The target is an IDEAL domain-containing protein from Paenibacillus.

Target sequence: MHRRQWLAAYEKLVLLSDEYSRRIATCKEIIEVVIGGVYRSQVNWHQETLSEIIAAILDIQYSLELKLRLIEAEKAFLARLIDRNSDNH

Starting antibody Fv, numbered sequentially along each chain: VH: EVQLVESGGGLVQPGGSLRLSCAASGFTFDEFPMHWVRQAPGKGLEWVGLIITNSGSTIYDPKFQDRATISADNSKNTAYLQMNSLRAEDTAVYYCARIFIFYRDYWGQGTLVTVSS VL: DIQMTQSPSSLSASVGDRVTITCRASRDIDDFLNWYQQKPGKAPKVLIYYADSLEEGVPSRFSGSGSGTDYTLTISSLQPEDFATYYCLQRYDNVSTFGQGTKVEIK

A model of the two together, with the target as the first chain:
Amino acid sequence: MHRRQWLAAYEKLVLLSDEYSRRIATCKEIIEVVIGGVYRSQVNWHQETLSEIIAAILDIQYSLELKLRLIEAEKAFLARLIDRNSDNH
Amino acid sequence: EVQLVESGGGLVQPGGSLRLSCAASGFTFDEFPMHWVRQAPGKGLEWVGLIITNSGSTIYDPKFQDRATISADNSKNTAYLQMNSLRAEDTAVYYCARIFIFYRDYWGQGTLVTVSS
Amino acid sequence: DIQMTQSPSSLSASVGDRVTITCRASRDIDDFLNWYQQKPGKAPKVLIYYADSLEEGVPSRFSGSGSGTDYTLTISSLQPEDFATYYCLQRYDNVSTFGQGTKVEIK
């Protein structure tokens, strides 16, 4: 009973960590597109505005990375509970 | 079993500081967040902040950011809350807790801090 | 900070009544919401985590529902041991916030 509940919670955390990893990857990819666009663009973009946009995306990315760290810590905790109770025999 | 025991409460003068301890027992103090939550008498729960114990990463409610410090000593399985510049409004029961997304919480019984002349 | 507005602040109900408590978040919190019960002189106890997952050992008369910004705790048939104060907690943002609480009194 407890082990089944822990496995279900662990599976939900895996899905959640995958979602947050995709969100972080999106932030990184958008920054790369913006930087690549500056390099390829023949229009001179306003540098202060560009810096502000990149900083805002990095703030979002940082917040997501902190949340992912919390999710990963809980996954590791549940994994240890699952393993300990599997090995009691 | 996990047990959390807060200590360090008591009477403090206005302008003073508090340093609370949260000792964890029942298993090793591994990578999991420790939260601090307080409750003024007759009032609601107020989240103060957390620490991820192995990395030392901390997050605070902005109202405490400039006067609170959360830390941990992993060799002692203990988390700490330091608060400075105390006022009467900081009178509260202070809890440490392990709050999860998909697992049961563990809470201490709390320690009372009274800020009074 | 994400603001959590909890309704009602208090209520009186009879044993057997259906009780509904709501929390509204100032933004979408993606089901990162816990419900807590607190009795006088005790630490809070989690009832429901992740919006609708019932904690082990919590009676099935408790249920959680909602999504996005609007979440509900329901007690289908109030029992004498259910008088307490109930809180929601959002965990979506890195800074967590509680609702202000709902005191449930038995008529």

Every structure and outcome here is a computed view of the interface, and none is a laboratory measurement.

Problem: Would light-chain Y50N make the binder better?

Solution: Probably yes, by a large predicted margin, and it becomes the running best. In CDR-L2, the tyrosine only grazes target L16, and the asparagine only grazes target K12. Nearby, light-chain D30 gains a backbone hydrogen bond to target K12, and light-chain F32 packs against that lysine. Heavy-chain F102 takes over from I101 in packing against target E74. Removing a bulky, little-used ring may let the neighbouring loops settle.

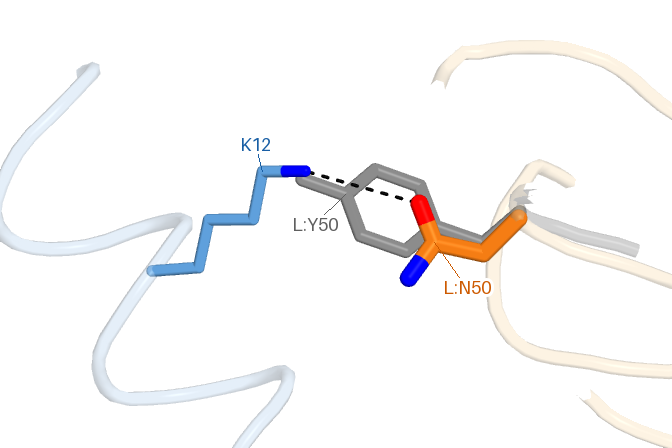
Light-chain Y50N near target K12, with the old binder laid onto the new pose, the old side chain gray, the new one orange and the target blue. In every panel, a dashed line is a polar contact in that particular model; only those that persist from model to model count as bonds in the text.

Problem: Is heavy-chain L50R expected to enhance affinity, leave it alone or harm it?

Solution: It is predicted to harm it greatly and is dropped. The CDR-H2 leucine rests against target L70, whereas arginine finds no stable partner. The binder shifts, and the light-chain D30 and F32 contacts with target K12 disappear. A long, charged side chain probably fits poorly beside this hydrophobic spot.

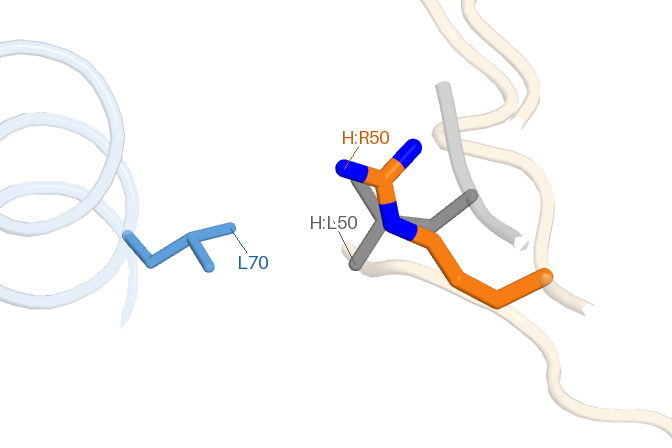
Heavy-chain L50R beside target L70.

Problem: In which direction do heavy-chain L50F and F100Y together push predicted binding?

Solution: Downward, so neither is kept. Phenylalanine at 50 only brushes target L66 and L70, while tyrosine at 100, in CDR-H3, retains the packing against target E74 and F77. The light-chain contacts with target K12 are lost again. Excess bulk at 50 is plausible, but the added hydroxyl at 100 could also be responsible.

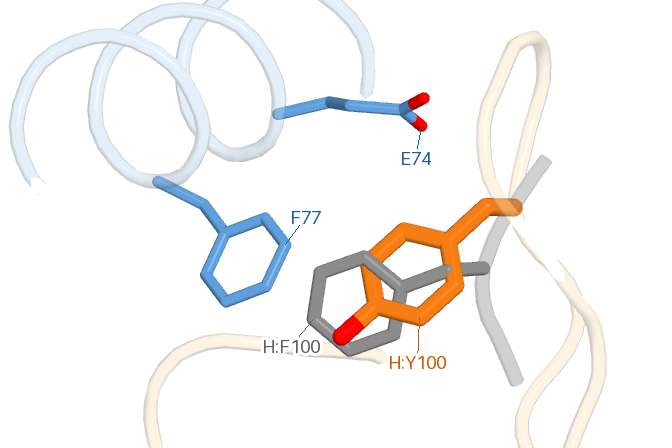
Heavy-chain F100Y with target E74 and F77.

Problem: Is the variant with heavy-chain F100L and F102Q worth synthesizing for tighter binding?

Solution: No, it is predicted to bind worse. Leucine at 100 still meets target E74 and F77. Glutamine at 102 keeps the contacts with target A9, K12 and L13 and the backbone hydrogen bond to target E74, but stops packing against that glutamate. Aromatic rings may fill these spaces better, though the two replacements cannot be judged separately.

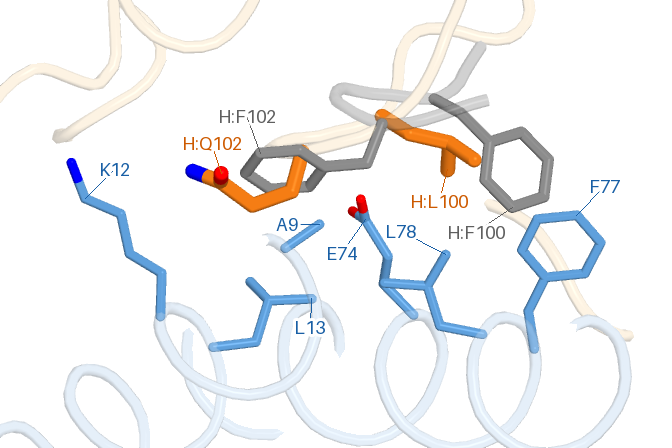
Heavy-chain F100L and F102Q among target A9, K12, L13, E74, F77 and L78.

Problem: With heavy-chain F102L and light-chain F32E, is the binder stronger or weaker than the running best?

Solution: Weaker, by prediction, and the pair is set aside. Leucine at 102 keeps most of the ring's contacts but loses its packing against target E74. In CDR-L1, position 32 trades packing against target K12 and L16 for a salt bridge with target K67. Either change could carry the cost.

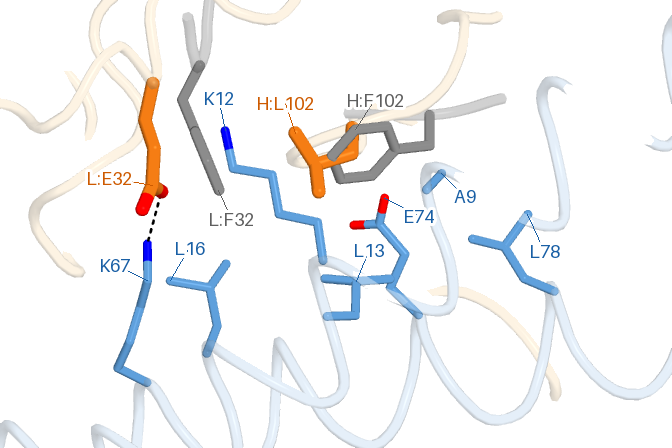
Heavy-chain F102L and light-chain F32E with target A9, K12, L13, L16, K67, E74 and L78.

Problem: Would heavy-chain L50T with light-chain D93E make the binder better?

Solution: Probably not; predicted binding looks unchanged, and the running best stands. Threonine gives up the contact with target L70, and either acid at CDR-L3 position 93 hardly reaches target K67. The leucine contact thus seems dispensable, suggesting that arginine suffered from its size or charge.

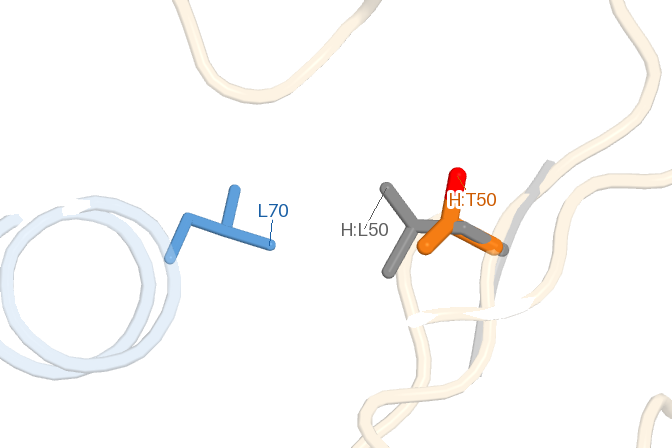
Heavy-chain L50T beside target L70.

Problem: Is the expected effect of heavy-chain P33V on affinity enhancing, neutral or detrimental?

Solution: Neutral in the prediction, so it is not adopted here. Proline and valine both sit against target L70 from CDR-H1, and the other contacts hold. Either compact, nonpolar residue appears to serve.

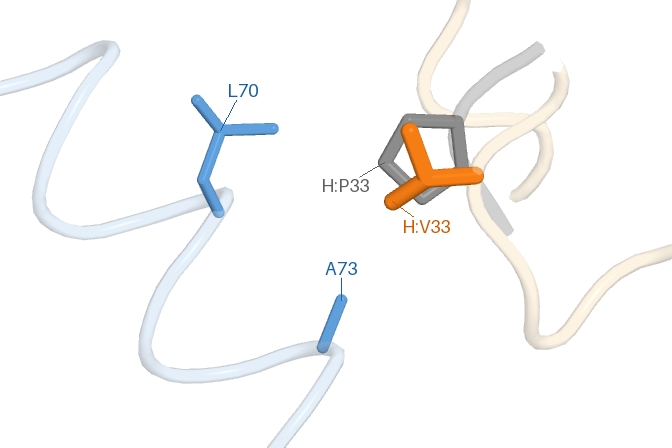
Heavy-chain P33V near target L70 and A73.

Problem: In which direction do heavy-chain Y103H and light-chain Y92V push predicted binding?

Solution: Sharply downward, and both are discarded. Histidine in CDR-H3 still lies against target F77 and L81, and valine in CDR-L3 preserves the backbone hydrogen bond to target K67. These contacts do little to explain so large a fall. A smaller, more polar ring may cover the hydrophobic patch less well, but the lost light-chain tyrosine may matter too.

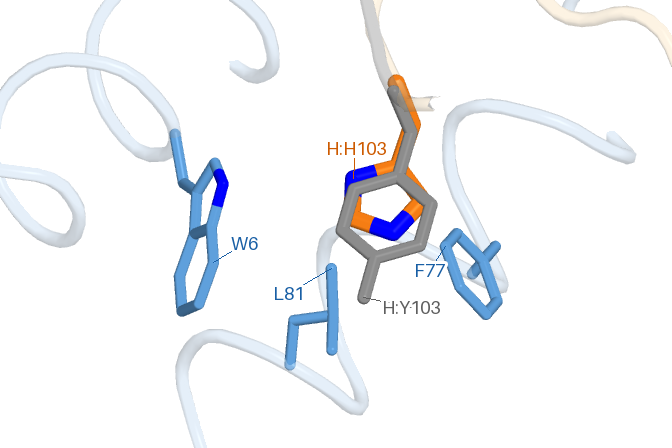
Heavy-chain Y103H with target W6, F77 and L81.

Problem: Is the heavy-chain Y103P variant worth synthesizing for tighter binding?

Solution: No, it is predicted to bind far worse. Tyrosine packs against target F77 and L81, whereas the proline variant cannot be placed reliably on the target, so its contacts are unknown. Proline removes the aromatic surface and restricts the backbone, and either could disrupt CDR-H3.

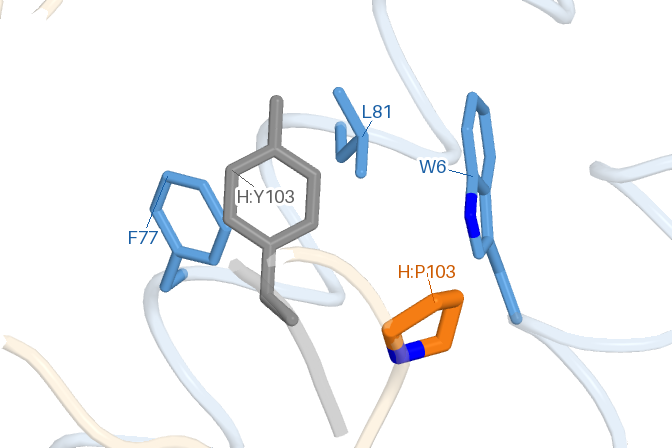
Heavy-chain Y103P with target W6, F77 and L81.

Problem: With heavy-chain P33V and light-chain F32E, is the binder stronger or weaker than the running best?

Solution: Stronger, by prediction, and both are carried forward. Valine keeps the contact with target L70, while glutamate again exchanges packing against target K12 and L16 for a salt bridge with target K67. Heavy-chain E31, Y103 and Y106 gain packing against target A76, L78 and F77, respectively. Since P33V alone is neutral, the glutamate probably drives the gain, perhaps with the valine's help. This also casts suspicion on heavy-chain F102L in the earlier pairing.

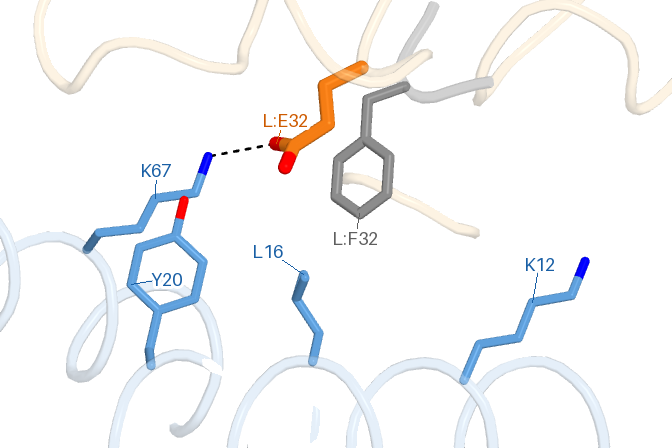
Light-chain F32E among target K12, L16, Y20 and K67.

Problem: Would heavy-chain F102N make the binder better?

Solution: Probably not; predicted binding looks worse, and phenylalanine stays. Asparagine retains the backbone hydrogen bond to target E74 and the contact with target A9, but no longer packs against target K12 or L13. This lone replacement suggests that the site needs a large nonpolar side chain as well as the backbone bond.

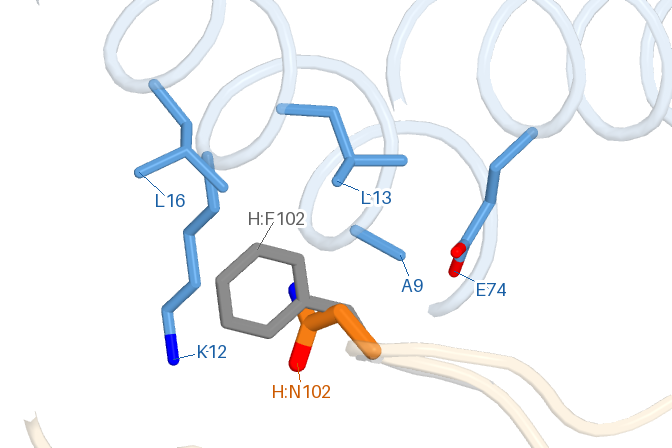
Heavy-chain F102N with target A9, K12, L13, L16 and E74.

Problem: Is the expected effect of heavy-chain N54D with light-chain R91K enhancing, neutral or detrimental?

Solution: Enhancing in the prediction, making this design the running best. Neither residue at CDR-H2 position 54 holds a lasting target contact, and lysine in CDR-L3 keeps arginine's backbone hydrogen bond to target K67. Elsewhere, heavy-chain T28 gains a hydrogen bond to target R80. Added negative charge might suit this basic stretch of the target, but the local contacts do not explain the gain or show which replacement earns it.

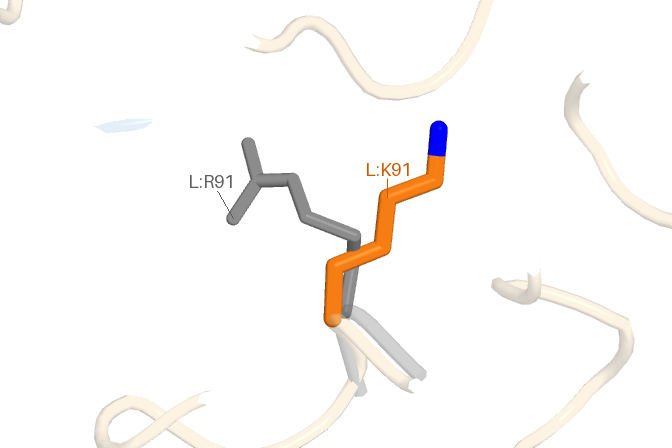
Light-chain R91K, with no target residue close enough to be drawn.

Problem: In which direction does heavy-chain T28D push predicted binding?

Solution: Nowhere; it stays about level, and threonine remains. In CDR-H1, threonine hydrogen-bonds to and packs against target R80, which aspartate only skims. Heavy-chain I101 picks up a contact with target L16. An acid near an arginine does not guarantee a salt bridge.

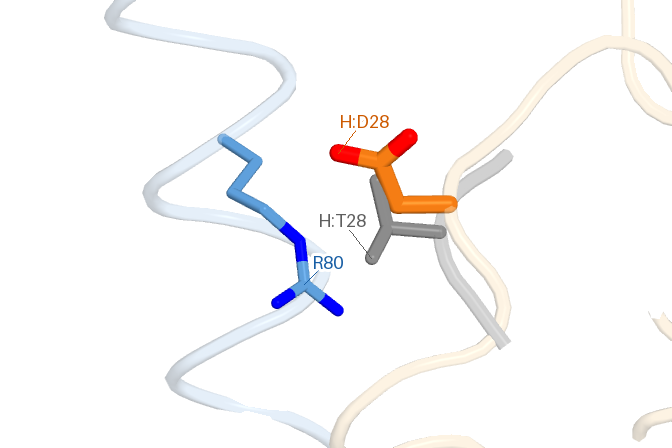
Heavy-chain T28D beside target R80.

Problem: Is the variant with heavy-chain I52S and F102E worth synthesizing for tighter binding?

Solution: No, it is predicted to bind worse. Isoleucine in CDR-H2 packs against target R69 and L70, while serine keeps just a faint touch on the leucine. Glutamate at 102 loses target L16 and forms no salt bridge with target K12, although it packs there. Both replacements remove hydrophobic surface, so either or both may be costly.

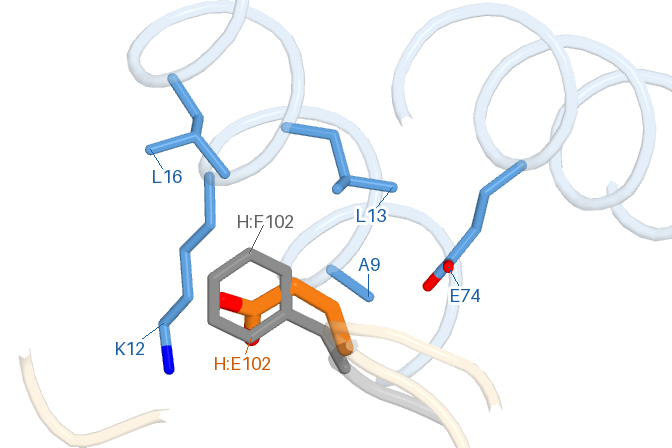
Heavy-chain F102E among target A9, K12, L13, L16 and E74.

Problem: With heavy-chain F27L and T28D, is the binder stronger or weaker than the running best?

Solution: Neither; it is predicted to be about on par and is not kept. Leucine in CDR-H1 largely gives up the phenylalanine's packing against target F77. Aspartate this time forms a salt bridge with target R80, replacing threonine's hydrogen bond. The two effects might cancel, or both might be small.

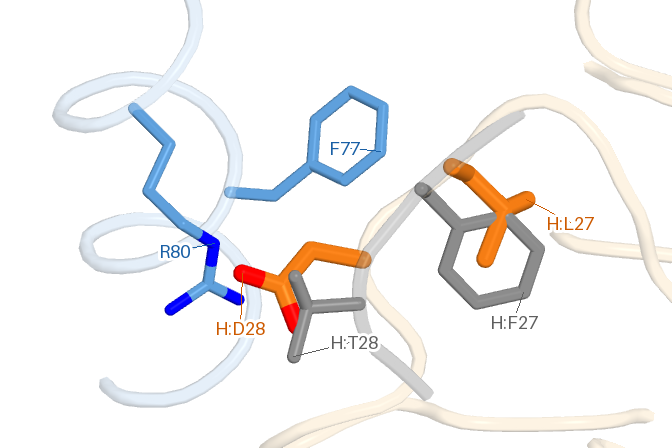
Heavy-chain F27L and T28D with target F77 and R80.

Problem: Would heavy-chain F27L alone make the binder better?

Solution: Probably not; predicted binding looks unchanged, and the running best stands. Leucine again scarcely reaches target F77, and heavy-chain T28 loses its hydrogen bond to target R80. Both contacts appear expendable, so the previous design's salt bridge probably has little loss to offset.

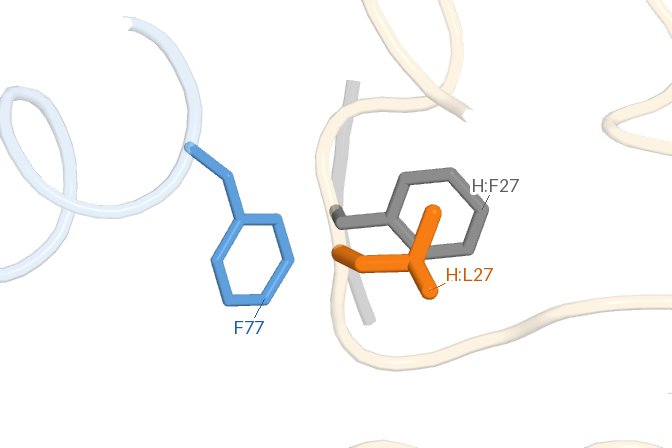
Heavy-chain F27L beside target F77.

The best design overall carries heavy-chain P33V and N54D with light-chain F32E, Y50N and R91K. It has a confidently modelled interface and is predicted to bind far better than the start.

Final sequence: VH: EVQLVESGGGLVQPGGSLRLSCAASGFTFDEFVMHWVRQAPGKGLEWVGLIITDSGSTIYDPKFQDRATISADNSKNTAYLQMNSLRAEDTAVYYCARIFIFYRDYWGQGTLVTVSS VL: DIQMTQSPSSLSASVGDRVTITCRASRDIDDELNWYQQKPGKAPKVLIYNADSLEEGVPSRFSGSGSGTDYTLTISSLQPEDFATYYCLQKYDNVSTFGQGTKVEIK

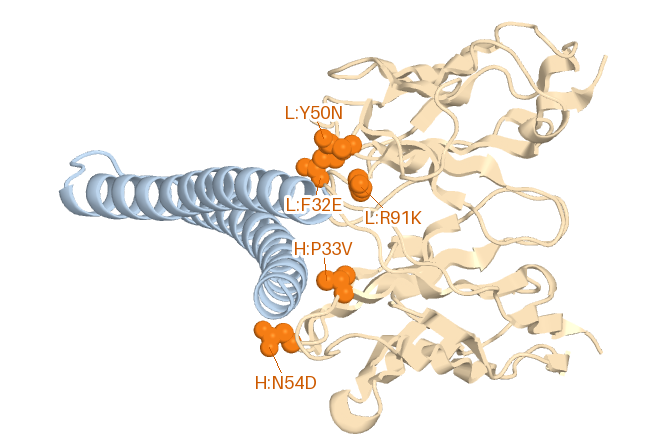
The whole final complex, with the target pale blue, the binder pale orange and the side chains that differ from the start as orange spheres.

Against this helical target, the predictions favor an aromatic CDR-H3. Heavy-chain F102 covers target A9, K12, L13 and L16, and Y103 covers target W6, F77, L78 and L81; every design replacing either fares worse. Heavy-chain F100 packs against target E74 and F77, while the backbone at 101 and 102 hydrogen-bonds to that glutamate. Around target L70, the predictions favor modest, uncharged side chains at heavy-chain 33 and 50, and probably the isoleucine at 52.

On the light chain, they favor asparagine over tyrosine at 50 and, in the company of heavy-chain V33, a glutamate at 32 that pairs with target K67. Heavy-chain D54 and light-chain K91 are favored as a pair, while heavy-chain 27 and 28 tolerate the changes tried without gain. The choices to avoid are arginine, and possibly other bulky residues, at heavy-chain 50, smaller or polar residues at heavy-chain 102, and proline at heavy-chain 103.